Design review of a minibinder against a Bacillota ASCH domain protein

The binder covers a patch of strands, loops and a little helix on an ASCH domain-containing protein from Bacillota. This surface mixes aromatic rings and leucines with basic side chains and an acidic loop.

Target sequence: MEDTMKALSVRGDYIMDMIAGKKKIEYRSWKTNYRGPLLMCSTAKKVAGAAPGYALCVVNLVGIEYFDWDGLYHWRIELADVIKPIPVKGQLKLFNVDDNRIHPISMQEFKSEVAPLLYLPRKRKN

Starting binder, 70 residues: SRRYRRAVRFAADLLMEFQREYGRPERTARATRRRVRERLGPDLTEEEVEFLLQPAQYEVAEEQAAARRR

Backbone model:
């Protein structure tokens, strides 16, 4: 029996907002019956302050609600763990990643591990 | 890039237009993806289209939340 975690590709700066506690709702046009751990995988797009192409944290998907005013499913998520960053090629919708690759770590260790992976724009050259 | 931001804005406007017309989020998203390909390139991959759609949905959500607070 092989254990996997459900995973979702999200733009990396949004994932950093989840880790910082600033983002508790993910927006999608589709829903799922799945609830529970969800691995957050940064897309490959180079965005300032993101770690492109890496899975960075696990959130708990606790609910999904639809609202007419924006026409979107609001996925309520709660940060569960930051992890030792691992390279993950993102896929559309929900996909699976082997549990044995996913290693929760402390926030202090996470900050040290993620720092060399961050995309830093070249603003200070001047 | 400014091209990317314009593409995202274009998709966000379509999301709201089609949501008002259809009222069904999956149909709205499907129509938006089709129109994005028609305008920006029929050869866009699903990943490229999704890369536009995610931030477009975020913009819609933020704009509508702000409008409701007023």
């Amino acid at each position: 029996m092989e254990d996997t975690m459900k995973a979702l590709s999200v733009r990396g700066d949004y994932i950093m907002d989840m880790i910082a506690g600033k983002k508790k709702i993910e927006y999608r046009s589709w829903k799922t019956n799945y609830r529970g751990p969800l691995l957050m995988c940064s897309t490959a797009k180079k965005v300032a302050g993101a770690a492109p192409g890496y899975a960075l944290c696990v959130v708990n998907l606790v609910g999904i609600e639809y609202f007419d005013w924006d026409g979107l499913y609001h996925w309520r998520i709660e940060l569960a763990d930051v992890i030792k960053p691992i390279p993950v090629k993102g896929q559309l919708k929900l996909f699976n990643v082997d549990d044995n690759r996913i290693h929760p770590i402390s926030m202090q260790e996470f900050k040290s591990e993620v720092a060399p992976l961050l995309y830093l724009p070249r603003k200070r050259k001047n | 890039s400014r091209r990317y931001r314009r593409a995202v804005r274009f998709a966000a406007d379509l999301l709201m237009e089609f949501q008002r017309e259809y009222g069904r989020p999956e149909r709205t998203a499907r129509a938006t993806r089709r129109r994005v390909r028609e305008r920006l390139g029929p050869d866009l991959t699903e990943e490229e289209v999704e890369f536009l759609l995610q931030p477009a949905q975020y913009e819609v959500a933020e704009e509508q939340a702000a409008a409701r607070r007023r």

The binder makes most of its contacts through helix 3, with support from helices 1 and 2. Each step alters the current lead, which at first is the starting binder. All structures and shifts in binding described here are computed, not measured.

Step 1. Y58Q replaces a helix 3 tyrosine that rests against target Y14 and Y27. The variant's predicted grip on the target is far looser than before. It has no reliable bound position, so its contacts cannot explain why this sequence takes the change so badly. The change is dropped.

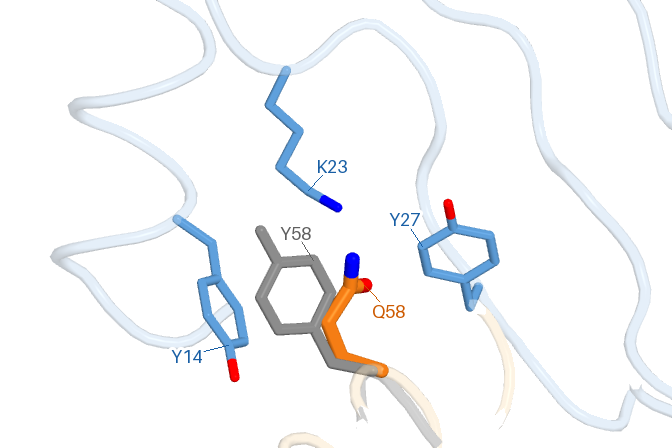
Y58Q is overlaid on the earlier pose near target Y14, K23 and Y27, with the old side chain gray, the new one orange and target residues blue. Only one of the repeated predictions is pictured each time, with dashes for its possible hydrogen bonds; the text goes by what most predictions agree on, which may be fewer bonds.

Step 2. P55T replaces a helix 3 proline that only grazes target R11 and Y14. The change seems to hurt predicted binding badly, and the variant cannot be placed with confidence. Since proline makes so little contact, its contribution may lie in shaping the local backbone. P55 stays.

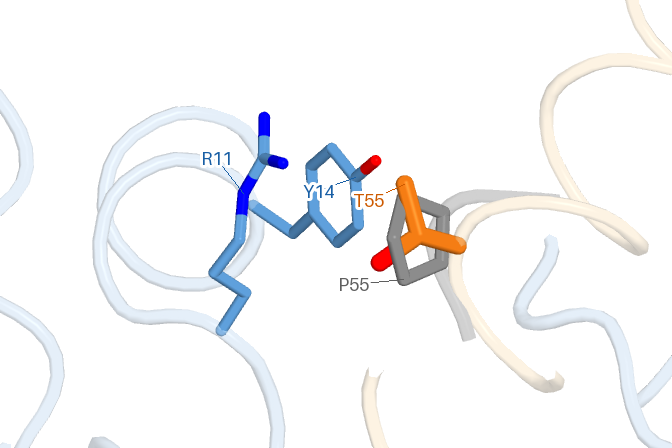
P55T is overlaid on the earlier pose beside target R11 and Y14.

Step 3. F51L alters a helix 3 phenylalanine lying against target R11 and K45. Given this change, the binder is predicted to bind better. L51 keeps K45 and trades R11 for target T43, while binder Y4 also comes to rest on K45. The smaller hydrophobic side chain may fit the nonpolar parts of these loop residues more easily than a rigid ring. This variant becomes the current lead.

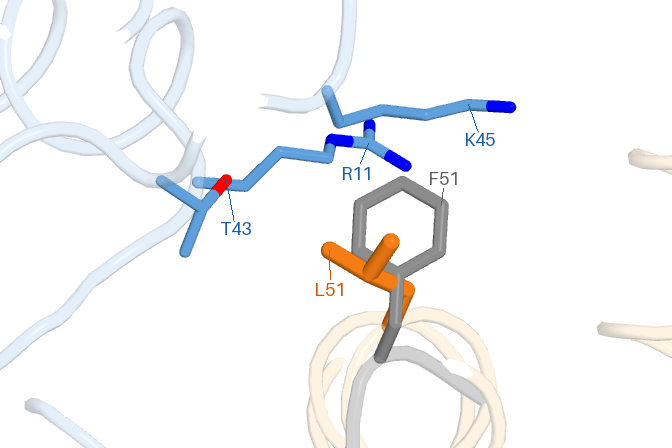
F51L is shown with target R11, T43 and K45.

Step 4. Q64M changes a helix 3 glutamine that contacts target W69 and D70. If we introduce it, predicted binding holds about steady. Methionine meets the same partners, although binder V60 loses touch with D70. A side chain of similar length apparently serves here without an amide. The current lead keeps Q64.

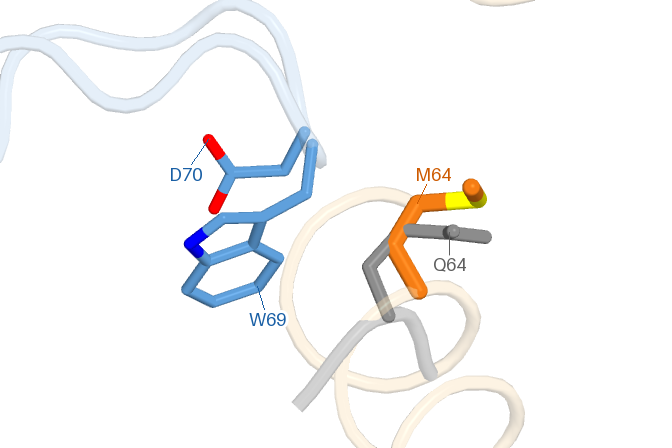
Q64M is shown with target W69 and D70.

Step 5. Y4K and M16A both alter helix 1. Y4 hydrogen-bonds to target R11 and leans on K45, while M16 brushes target W69 and D70. The variant's modelled grip is much looser than before, with no dependable pose. Lysine may be repelled by its basic neighbours, or alanine may weaken the binder's own packing, but the two effects cannot be separated. Neither change is kept.

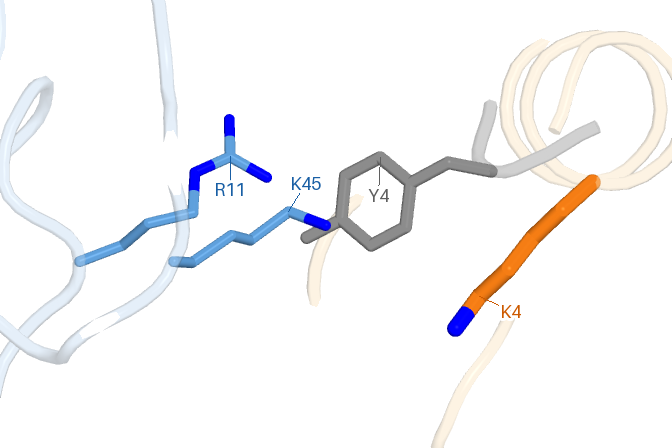
Y4K is shown with target R11 and K45.

Step 6. E26L changes a helix 2 glutamate in light contact with target S29 and W30, and L51D replaces the leucine against target T43 and K45. The pair seems to hurt predicted binding severely, and no convincing complex emerges. Aspartate could be costly to bury where leucine sits, though E26L may also contribute. Both are discarded.

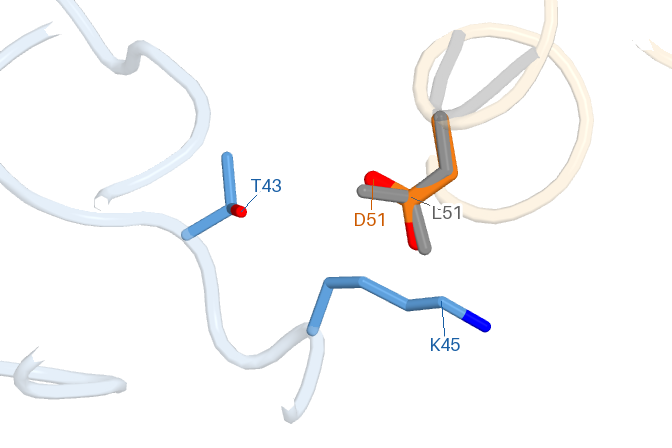
L51D is overlaid on the earlier pose beside target T43 and K45.

Step 7. P55T is now made in the presence of L51, with the proline still only skimming target R11 and Y14. Given this change, the binder is expected to bind far worse. Its placement is again uncertain. The same result with either residue at binder position 51 supports a structural role for the proline, which stays.

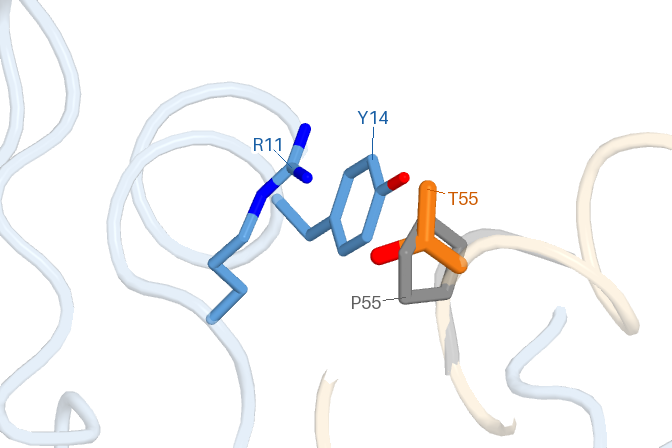
P55T is laid onto the earlier pose near target R11 and Y14.

Step 8. Y58R and V60L alter helix 3, where Y58 meets target Y14 and Y27 and V60 meets target D70. If we introduce both, the prediction is for much looser binding. No trustworthy pose remains. A positive charge near target K23 or extra bulk against the acidic loop could be responsible. The current lead is unchanged.

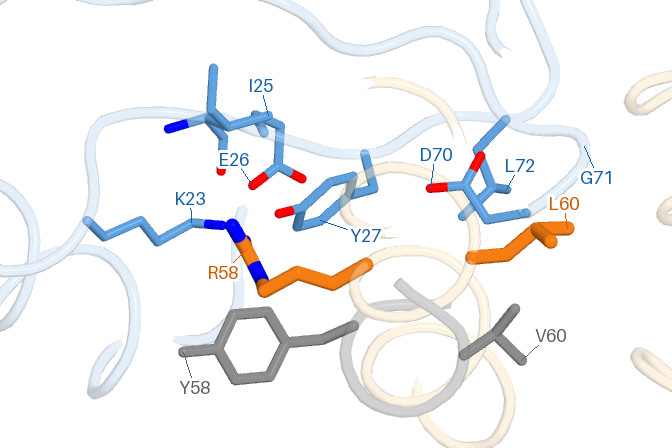
Y58R and V60L are overlaid on the earlier pose among target residues including K23, Y27, D70 and L72.

Step 9. Q57E puts a charge on a helix 3 residue that lies against target L72. The variant's predicted grip is looser than before. Yet E57 keeps L72, reaches target R28 and hydrogen-bonds to the backbone and side chain of target S29. Binder Q54 also gains R28, while L51 loses target K45. That loss, or the cost of stripping water from a carboxylate, may outweigh the new bonds. Q57 stays.

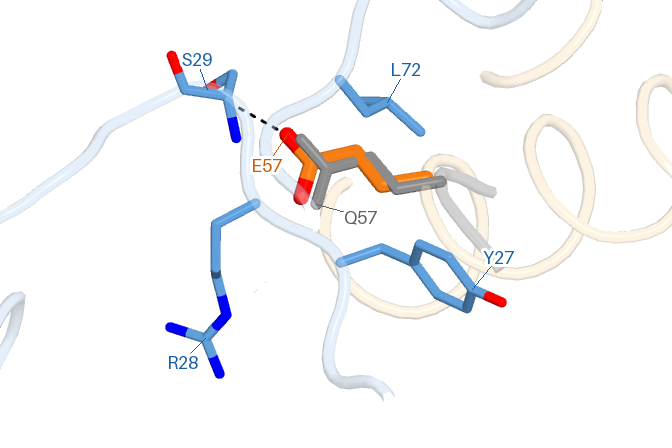
Q57E is shown with target Y27, R28, S29 and L72.

Step 10. E26R reverses the charge of the helix 2 residue at the fringe of target S29 and W30. The change seems to hurt computed binding greatly, leaving no well-defined pose. Such slight contacts do not explain the loss, although charge or crowding may play a part. E26 stays.

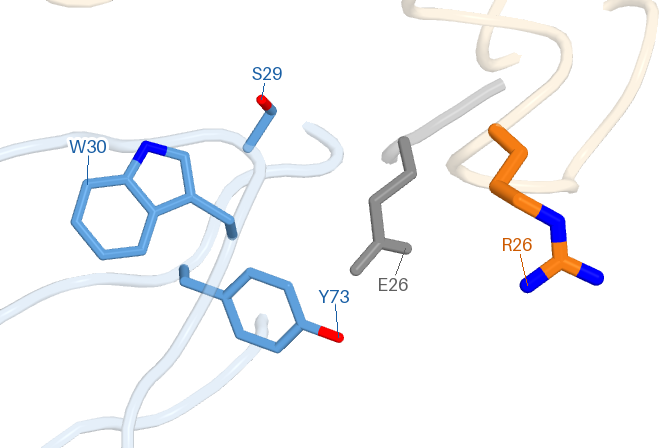
E26R is overlaid on the earlier pose beside target S29, W30 and Y73.

Step 11. L51R and Q54Y both alter helix 3. L51 contacts target T43 and K45, and Q54 hydrogen-bonds to the target backbone at S9 and R11. Given both changes, the binder is predicted to bind far worse, and it cannot be reliably positioned. Tyrosine probably cannot reproduce the amide's bonds, and arginine brings positive charge near K45, so either could be at fault. Both are dropped.

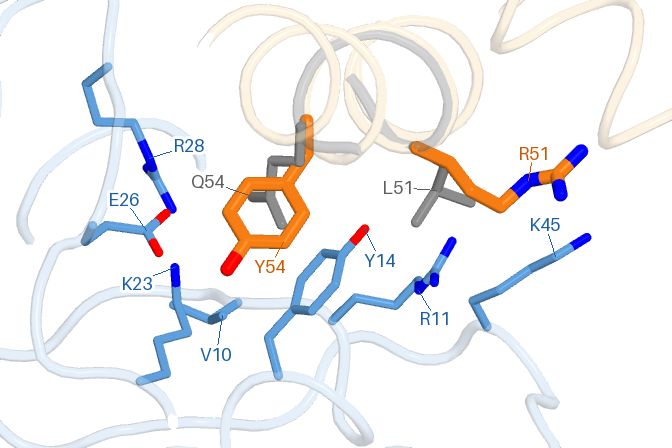
Q54Y and L51R are overlaid on the earlier pose among target residues including V10, R11, R28 and K45.

Step 12. A61Y enlarges a helix 3 alanine that sits against target Y27. If we introduce it, we see far looser modelled binding. There is no credible bound arrangement. The methyl group probably lets the helix approach Y27 closely, in a space too small for another ring. A61 stays.

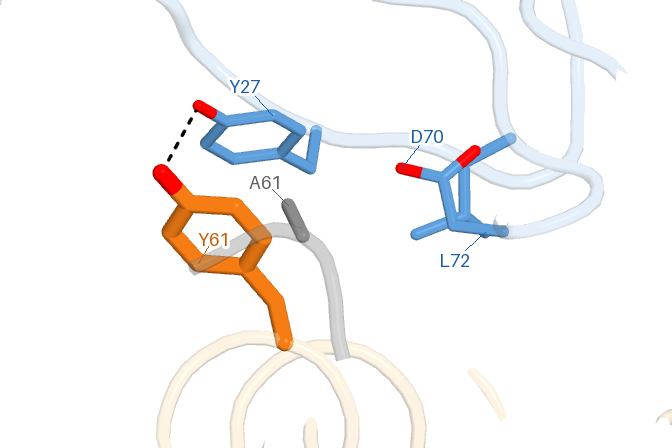
A61Y is shown with target Y27, D70 and L72.

Step 13. V60L and R68K change helix 3 residues that touch target D70 and W69, respectively. The variant's computed grip is much looser than before, and its pose is unreliable. V60L is common to this step and step 8, which casts suspicion on it, but losing arginine's flat guanidinium group against W69 could also matter. Neither change is kept.

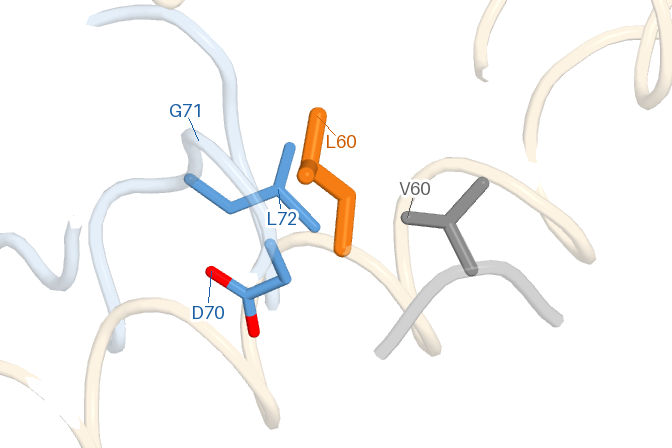
V60L is overlaid on the earlier pose beside target D70, G71 and L72.

Step 14. Q19H comes with A67R. Q19, on helix 1, hydrogen-bonds to target Y66 and touches G71, while A67, on helix 3, has no lasting target contact. The pair seems to help predicted binding. H19 keeps G71 and gives up Y66 to lie against target D68 and hydrogen-bond to its backbone. R67 finds no steady partner. The contacts point to histidine, but arginine could act through overall charge, so neither earns sole credit. Both join L51 in the current lead.

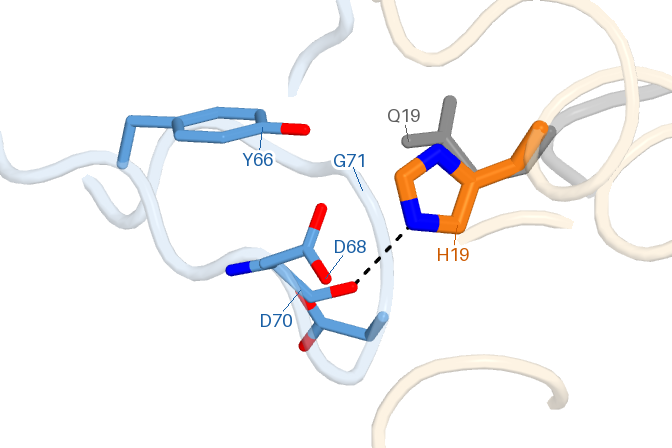
Q19H is shown with target Y66, D68, D70 and G71.

Step 15. Y58Q is now made alongside H19, L51 and R67, with the tyrosine still against target Y14 and Y27. Given this change, the binder is expected to bind better. Q58 keeps both aromatic partners and adds a hydrogen bond to target K23, while binder Q54 gains target R28 and V60 gains target L72. The slimmer side chain may let helix 3 settle closer. The contrast with step 1 suggests a dependence on the intervening changes, though the contacts do not show how. Q58 enters the current lead.

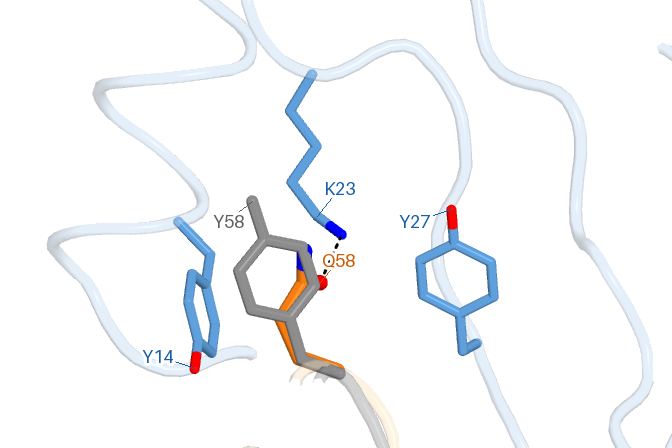
Y58Q is shown with target Y14, K23 and Y27.

Step 16. Q57M replaces a glutamine that now touches target R28 and L72 and hydrogen-bonds to S29. If we introduce it, predicted binding stays about level. Methionine loses the hydrogen bond but lies against target Y27, R28, S29 and L72, so broader packing may make up the difference. The current lead keeps Q57.

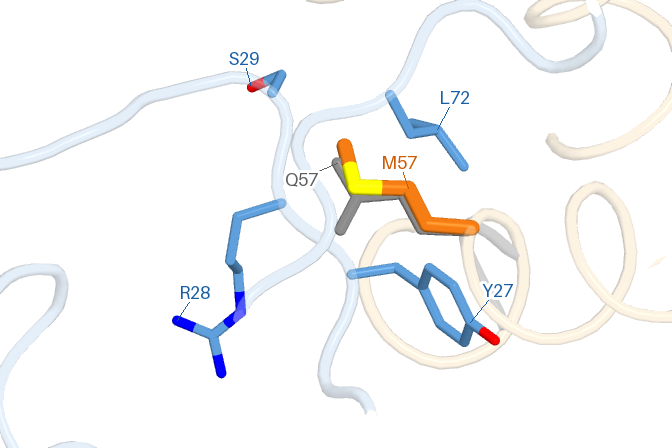
Q57M is shown with target Y27, R28, S29 and L72.

The best design is the one from step 15, carrying Q19H, F51L, Y58Q and A67R. It is predicted to bind far better than the starting binder, and its interface is modelled with confidence.

Final binder: SRRYRRAVRFAADLLMEFHREYGRPERTARATRRRVRERLGPDLTEEEVELLLQPAQQEVAEEQAARRRR

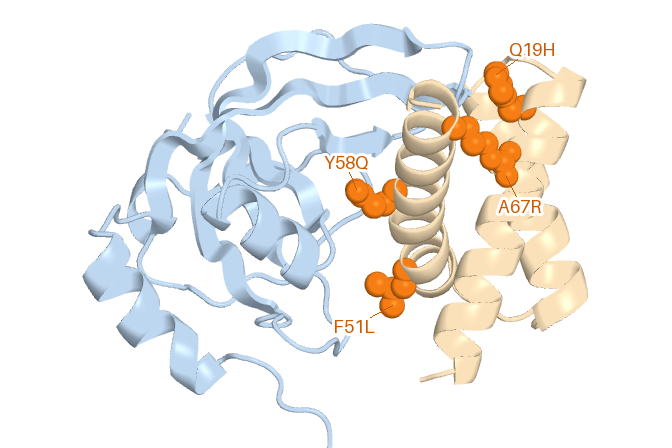
The final complex shows the target in pale blue and the binder in pale orange, with side chains that differ from the start as orange spheres.

The predictions favor a binder whose helix 3 carries the interface with modestly sized side chains: leucine at 51 against target T43, proline at 55 against Y14, and alanine at 61 against Y27. Glutamines at 54, 57 and 58 supply hydrogen bonds to the target's S9 backbone, S29 and K23, respectively, though Q58 is favored only in the sequence that has H19, L51 and R67. Methionine does about as well as glutamine at 57 or 64.

Around this centre, the favored design holds the target's D68 to L72 stretch with binder H19, V60, Q64 and R68. Binder Y4 meets target R11 and K45, P25 meets target S29, Y66 and Y73, E26 meets target W30, and E46 and E50 meet target L92. The predictions argue against threonine at binder position 55, glutamate at 57, arginine at 26 and a large ring at 61. Charge at 51, lysine at 4, tyrosine at 54, arginine at 58 and leucine at 60 also warrant caution, although that evidence comes only from paired changes.